User: The target is the chemotaxis phosphatase CheX-like domain-containing protein from Acidithrix.

Target sequence: MDDPTLVSTWLHAMVNSAEELATSTLGLEGITVINEALPKERDFPGSYVAIVGDSYNFEYGIAGSWDSCAVLARALLFMEPEEELSEDDLADAVNEVINIVAGGIKRRMSEIDTGLKLGLPAFFNGTLHPTSHQEAAASKVDLAGAEVYLMVFRHRT

Starting binder: MTRIFHAGPWRVKARQVDGGVDLQIRNVDRNDPIRRVFVNLDTGENEFEDPPLEHFSDFLYLFFPR

In silico complex, binder last:
Amino acid sequence: MDDPTLVSTWLHAMVNSAEELATSTLGLEGITVINEALPKERDFPGSYVAIVGDSYNFEYGIAGSWDSCAVLARALLFMEPEEELSEDDLADAVNEVINIVAGGIKRRMSEIDTGLKLGLPAFFNGTLHPTSHQEAAASKVDLAGAEVYLMVFRHRT
Amino acid sequence: MTRIFHAGPWRVKARQVDGGVDLQIRNVDRNDPIRRVFVNLDTGENEFEDPPLEHFSDFLYLFFPR
Repeated sequence: MDDPTLVSTWLHAMVNSAEELATSTLGLEGITVINEALPKERDFPGSYVAIVGDSYNFEYGIAGSWDSCAVLARALLFMEPEEELSEDDLADAVNEVINIVAGGIKRRMSEIDTGLKLGLPAFFNGTLHPTSHQEAAASKVDLAGAEVYLMVFRHRT
Repeated sequence: MTRIFHAGPWRVKARQVDGGVDLQIRNVDRNDPIRRVFVNLDTGENEFEDPPLEHFSDFLYLFFPR
């Protein structure tokens, strides 16, 4: 276990959980990490979930282009390419992806904080404003053919 | 501009106003009245009492800067 006081350790838990989703749930060989940088302030759709711990609160996010979200949703739902996909079904599917990933984060970090609680994932298309007040980290990845950012934001409880 | 969060059966319309965010919360599976909630971005008060939405206000700082 890397140093749990670093926000990057919690990002790596997310990346490892996403790797597990890819192999165990989606039947793939894994994910590809493209780089580790926060996205610039921009509009892009994605799902976010809170994980509440004893000392810290975390907001985790998976976001990308609408095309990337659609690829990811179809992968989770085992759909054919170009099969009709409503925005509600897309949002529900991407929410389920981050729900599964969050469960893996909780499991992987349970030795550090046994009281981690998961919130309800929420899908939103809006302008993301990473702030200098929050501890933040992100990886841009290829997950199931979708280029998305995996993100964590942390603050004290 | 009104933006909508999708969270399970919940639809949350969010609009930034002076000092915070006005939320209109609707459940698509139930015939409840629309709940109207104000979140103060200066204090970060969590006004949600339903457990599935308990930490929803934690996201608002990411999207509605002061």

All structures and binding outcomes here come from computational prediction, not measurement.

Does F5D/H6E/F59E/P65F improve the binder's fit to the target?

Reply: No, predicted binding worsens greatly, and the mutant has no reliable pose. Binder F5 lay against target F124, H6 hydrogen-bonded to target D88, F59 rested on target Y48, V49, E59 and A122, and P65 met target H129. The new acids may both spoil nonpolar packing and repel the target's own acids.

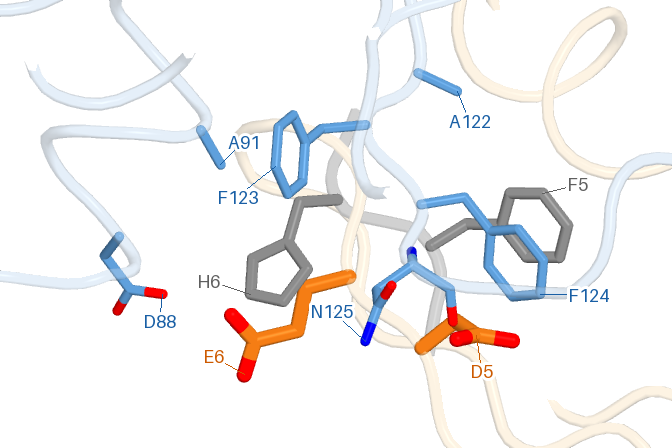
H6E and F5D overlaid on the earlier pose near target D88 and F124, with old side chains gray, new ones orange and target residues blue. Dashes in these pictures mark polar contacts in a single prediction; the text goes by what most predictions agree on, which may be fewer bonds.

User: Summarise what F5M/R11Y does to binding.

Reply: Predicted binding is sharply reduced, with no dependable placement. The changes remove the binder's ring against target F124 and its salt bridge to target D88. Either loss could matter.

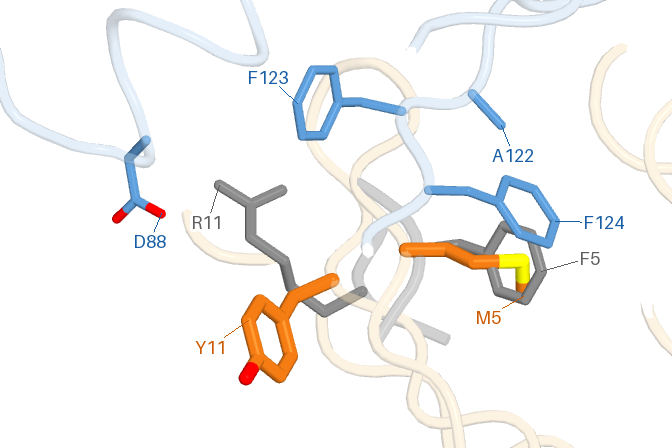
F5M and R11Y beside target D88, A122, F123 and F124.

User: What would you expect from F5Y/A7S/E54L/L62Q?

Reply: Expect weaker binding, likely. In a shifted pose, binder Y5 still meets target F124, S7 hydrogen-bonds to the target P121 backbone, and position 54 remains marginal. Binder Q62 loses the leucine's packing with target F153 and its backbone bond to target H129, which may outweigh the gains.

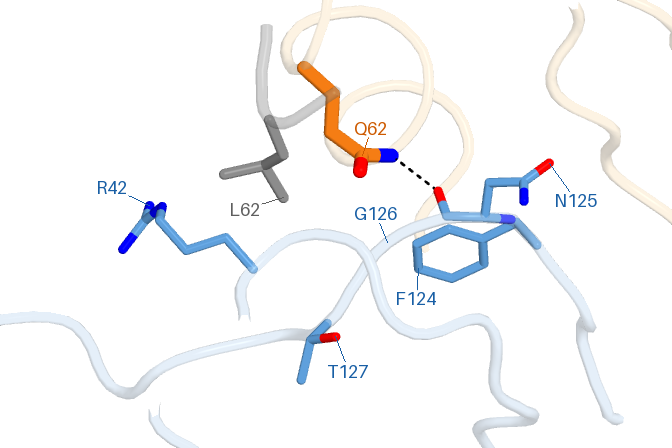
L62Q near target R42, G126 and T127, with the old binder overlaid on the new pose.

User: Is A7R/F56Y/D58P/F59V harmful or helpful to the complex?

Reply: Very harmful in the prediction, which finds no settled pose. Binder A7, F56 and F59 all touched target A122, and D58 lay against target E59. Arginine may crowd that surface, valine may underfill it, and proline could distort the binder's helix.

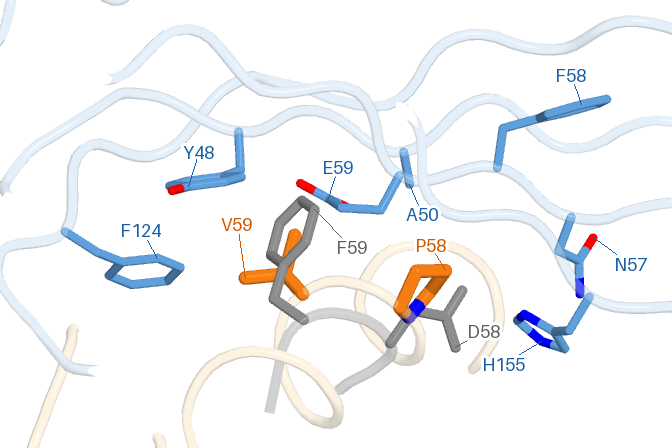
F59V and D58P with target Y48, A50 and E59.

User: Does G8N/D58Q/F59L/L62G weaken or strengthen the association?

Reply: It weakens the modelled association severely, leaving the pose uncertain. Binder G8 only grazed target D92 and N95, while the other three positions met the target from the helix. Glycine removes the side chain against target F153 and may loosen that helix, but no single change can be blamed.

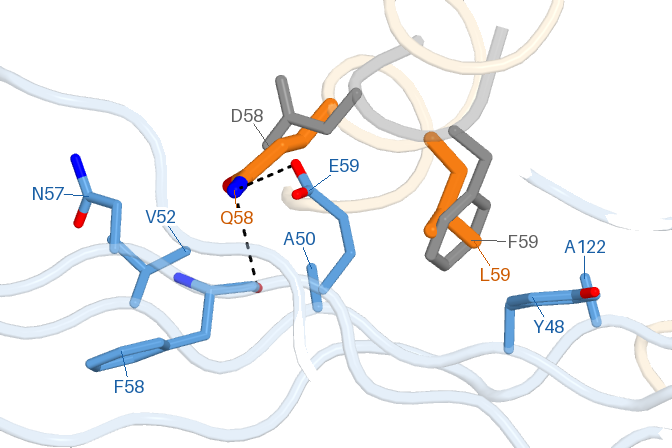
F59L and D58Q with target Y48, A50, E59 and A122.

User: Where does F5Y/E54Y/D58S/L62Y land relative to the current lead?

Reply: Far below it in predicted binding. Binder Y5 keeps target F124, S58 meets target H155, and Y62 keeps target H129 and F153 while adding a hydrogen bond to Q134. Binder Y54 finds no lasting partner, and F59 loses target A122. These contacts do not readily explain so large a drop.

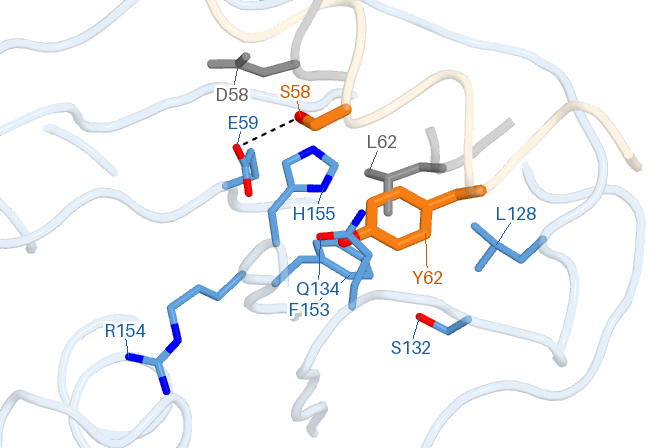
L62Y and D58S among target Q134, F153 and H155.

User: Does H6F/D58E/F63M improve complementarity at the interface?

Reply: No, computed binding is much worse, and no clear pose emerges. Phenylalanine cannot make binder H6's side-chain hydrogen bond to target D88, and D58E keeps a negative charge where the binder faced target E59. F63M removes a ring that nestled among target Y48, F124, T127 and L128.

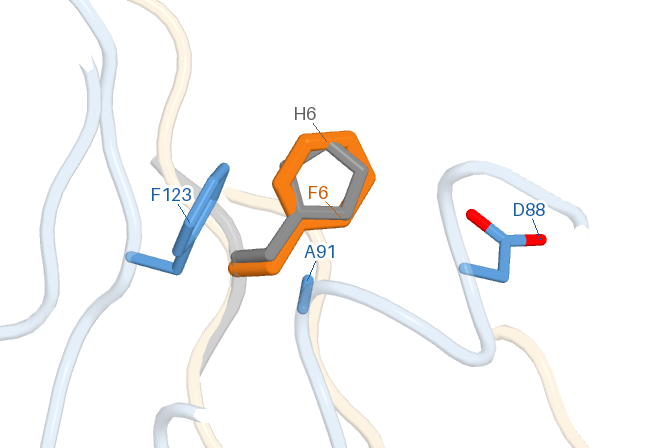
H6F beside target D88, A91 and F123.

User: Sum up the effect of R11I/D58T/Y61F/F64H.

Reply: Greatly reduced binding is predicted, without a trustworthy pose. Binder Y61 and F64 had no stable target contacts, and D58 sat by target E59. This mutant again removes binder R11's salt bridge to target D88, a plausible but unisolated cause.

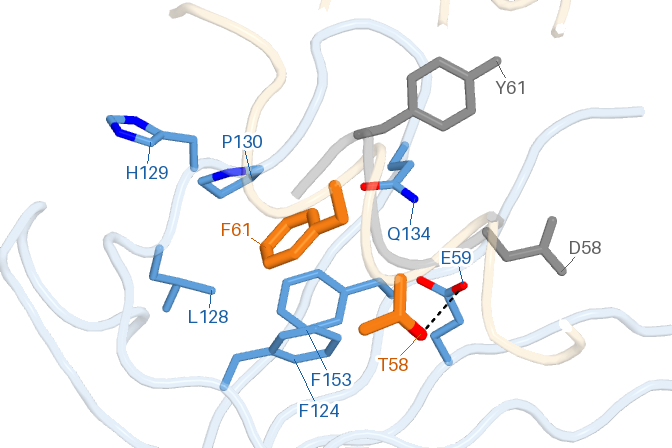
Y61F and D58T with target E59, H129 and F153.

User: What should happen with R3E/F5G/A7S/F64V?

Reply: Expect much weaker binding. Binder E3 loses the arginine's salt bridge to target D43, and G5 hardly reaches target F124. The pose moves, and binder H6 and R11 lose their bonds to target D88. New hydrogen bonds from binder S7 and V64 to the target backbone at P121 and T127 apparently cannot compensate.

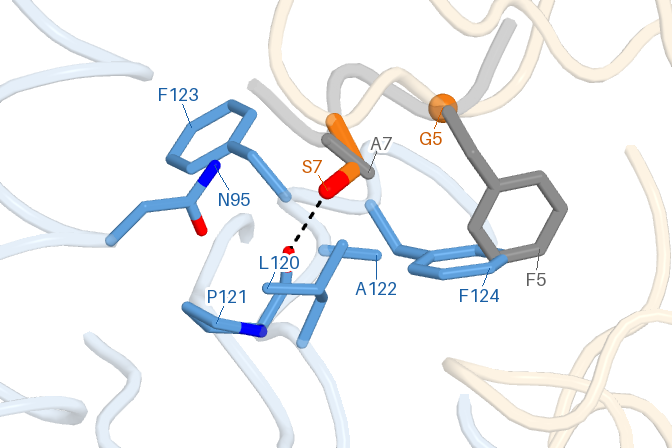
A7S and F5G along target P121, A122, F123 and F124.

User: Does E54K/F59L help or harm the complex?

Reply: It helps predicted binding, and this mutant replaces the starting design as the current lead. Binder L59 keeps target Y48, V49 and E59 and trades A122 for A50. Binder E54 only brushed target K117, and K54 has no consistent contact. A better fit for leucine seems the likelier reason, though the charge reversal may contribute. The earlier loss involving F59L probably reflected its companion changes.

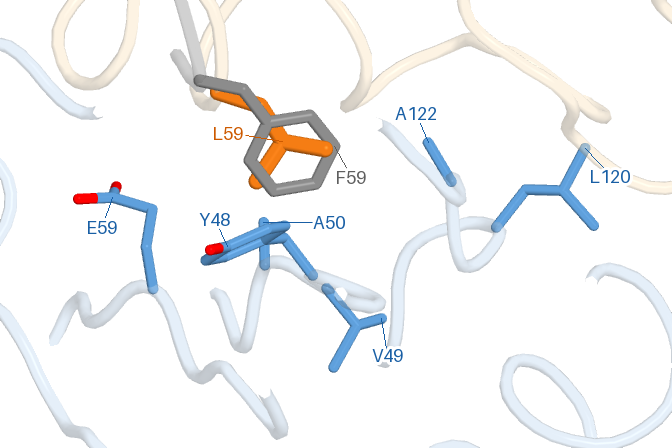
F59L against target Y48, V49, A50 and E59.

User: Does R3W/H55V strengthen or weaken the association?

Reply: It weakens it greatly in the prediction. Binder W3 keeps target F124 and adds N125 and G126. However, binder H55 rested on target V52 and G119, whereas the shorter valine only skims that area and is less suited to a helix. That could account for the loss.

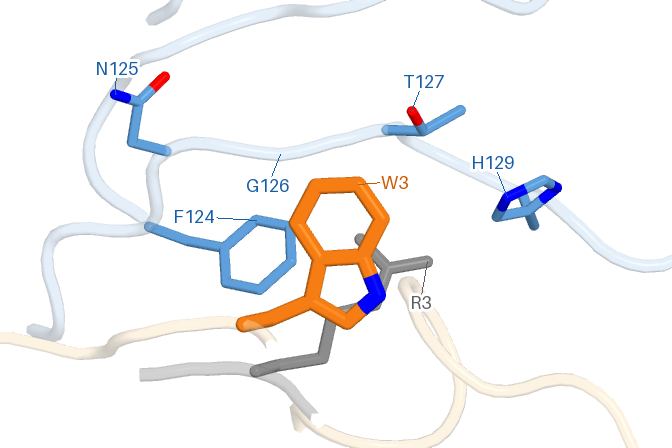
R3W next to target F124, N125 and G126.

User: Where does L59R/L62G stand against the current lead?

Reply: Far below it, with no convincing predicted pose. Arginine puts a charge where binder L59 fitted against target Y48, V49 and A50, and glycine strips away binder L62's packing with target Y48, E59 and F153. Losing both leucines probably undermines the helix's nonpolar face.

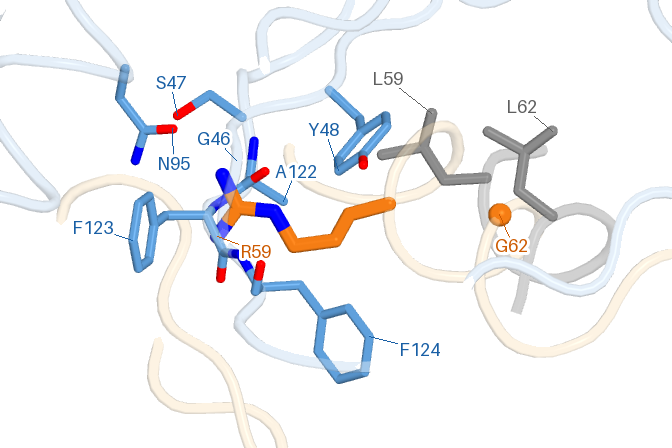
L62G and L59R overlaid on the earlier pose, with target Y48, A122 and F124.

User: Does P52W/L62K/P65A/R66D make the interface more complementary?

Reply: No, modelled binding falls steeply, and the binder cannot be placed reliably. Binder P52 grazed target L120, and P65 leaned on target H129. R66D removes a like-charge pairing with target R156, but lysine at binder position 62 may sit poorly against target Y48 and F153.

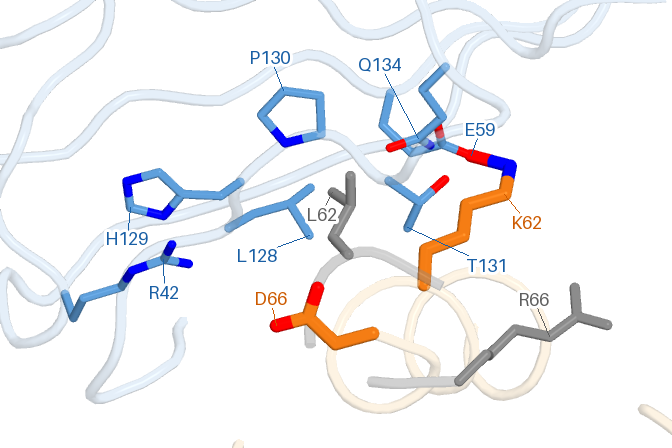
L62K and R66D with target E59, L128, H129 and P130.

User: Summarise the binding consequence of P52E/D58R/P65R.

Reply: Enhanced binding is predicted, so all three changes join the current lead. Binder D58 touched target H155; R58 also reaches target A50, V52 and N57 and forms a salt bridge with target E59. Binder R65 adds a hydrogen bond to target H129, while E52, like the proline, just brushes target L120. Arginine's reach and charge plausibly help, though no change is isolated.

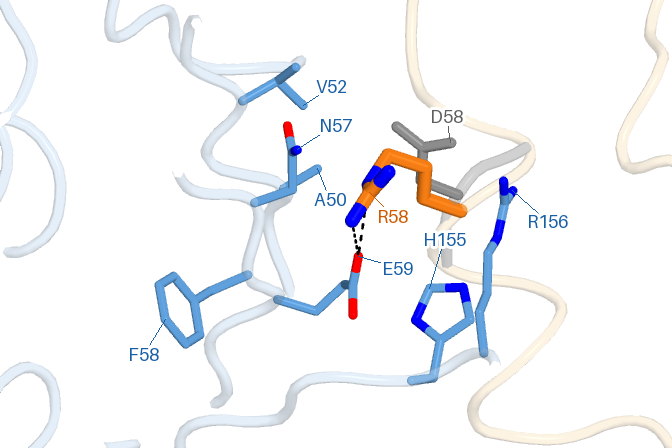
D58R among target A50, V52, N57, E59 and H155.

User: What would you expect if R3L/F5Y/H6L/T43S were applied?

Reply: Expect stronger binding, probably, and this mutant becomes the current lead. The binder's first strand appears to slide by one residue. Its Y5 takes over H6's backbone bonds to target F123 and N95 and also hydrogen-bonds to target E87. Binder L6 now covers target A122, while binder T2 and I4 replace R3 and F5 on target F124. Binder L3 scarcely touches the target, and position 43 still has no steady contact. F5Y also appeared in two poorer mutants, so its value probably depends on its neighbours.

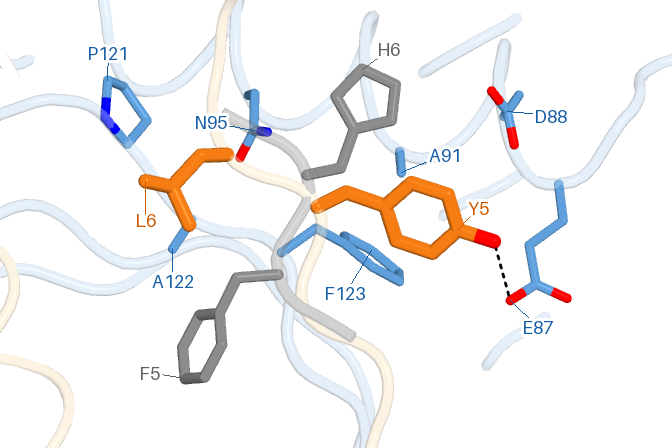
F5Y and H6L near target E87, N95, A122 and F123, with the old binder overlaid on the new pose.

User: Is L59Q/F63W/F64H/R65K helpful or harmful?

Reply: Strongly harmful to predicted binding, with no well-defined pose. Glutamine brings polarity to binder L59's site on target Y48, V49 and A50, and tryptophan may overfill binder F63's place among target Y48, A122, F124 and L128. Binder F64 and R65 touched only target H129, the former lightly.

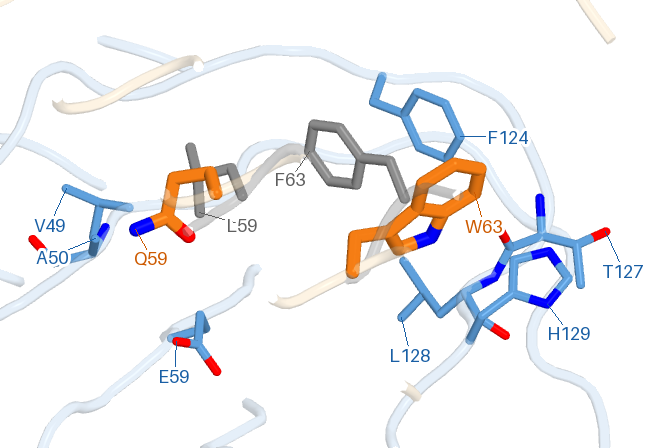
F63W and L59Q overlaid on the earlier pose, with target V49, A50, F124 and L128.

User: Does P9G/D29R weaken or strengthen the association?

Reply: Neither; predicted binding is about the same, and the current lead stays. Neither binder loop position had a lasting target contact. G9 still has none, and R29 only grazes target D92.

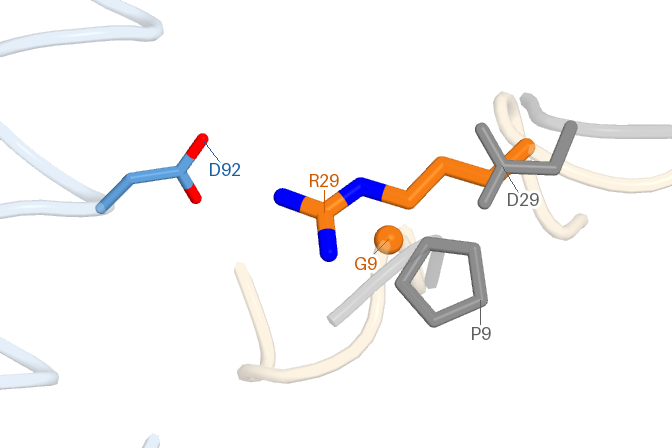
D29R and P9G with target D92.

User: Which design is best overall?

Reply: The one carrying R3L/F5Y/H6L/T43S/P52E/E54K/D58R/F59L/P65R. It is predicted to bind far better than the start, with a confidently modelled interface.

Final binder: MTLIYLAGPWRVKARQVDGGVDLQIRNVDRNDPIRRVFVNLDSGENEFEDPELKHFSRLLYLFFRR

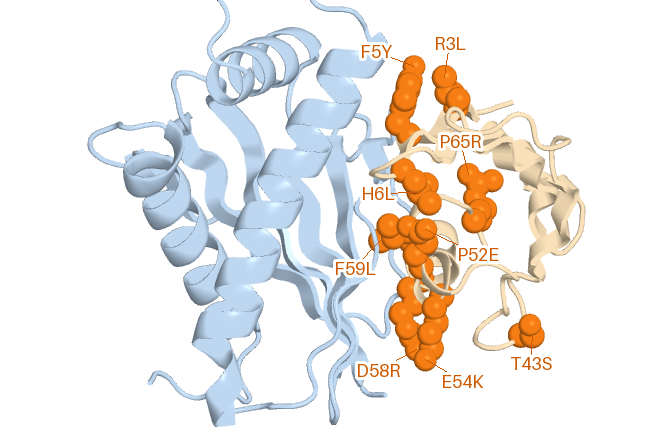
The final complex, with the target pale blue, the binder pale orange and side chains that differ from the start as orange spheres.

User: What does this target want from a binder?

Reply: The predictions favor a binder strand and loop that pair with the target backbone at F123 and P121. Binder Y5 offers a ring for packing and a hydrogen bond to target E87, while nonpolar I4 and L6 cover target F124 and A122. Alongside, positively charged binder R11 pairs with target D88 and D92.

They also favor a hydrophobic helix face, with binder L59, L62 and F63 covering the target surface around Y48, A50, L128 and F153, and binder H55 on target V52 and G119. Long arginines suit the flanks: binder R65 meets target H129, and R58 lies on target A50 and N57, although its salt bridge does not persist in the final model.

Because the changes came in groups, the cautions are inferences. The predictions disfavor acids on the binder's first strand, polar or charged replacements for L59 and L62, proline or glycine in the middle of the contacting helix, and giving up R11, H55 or F63.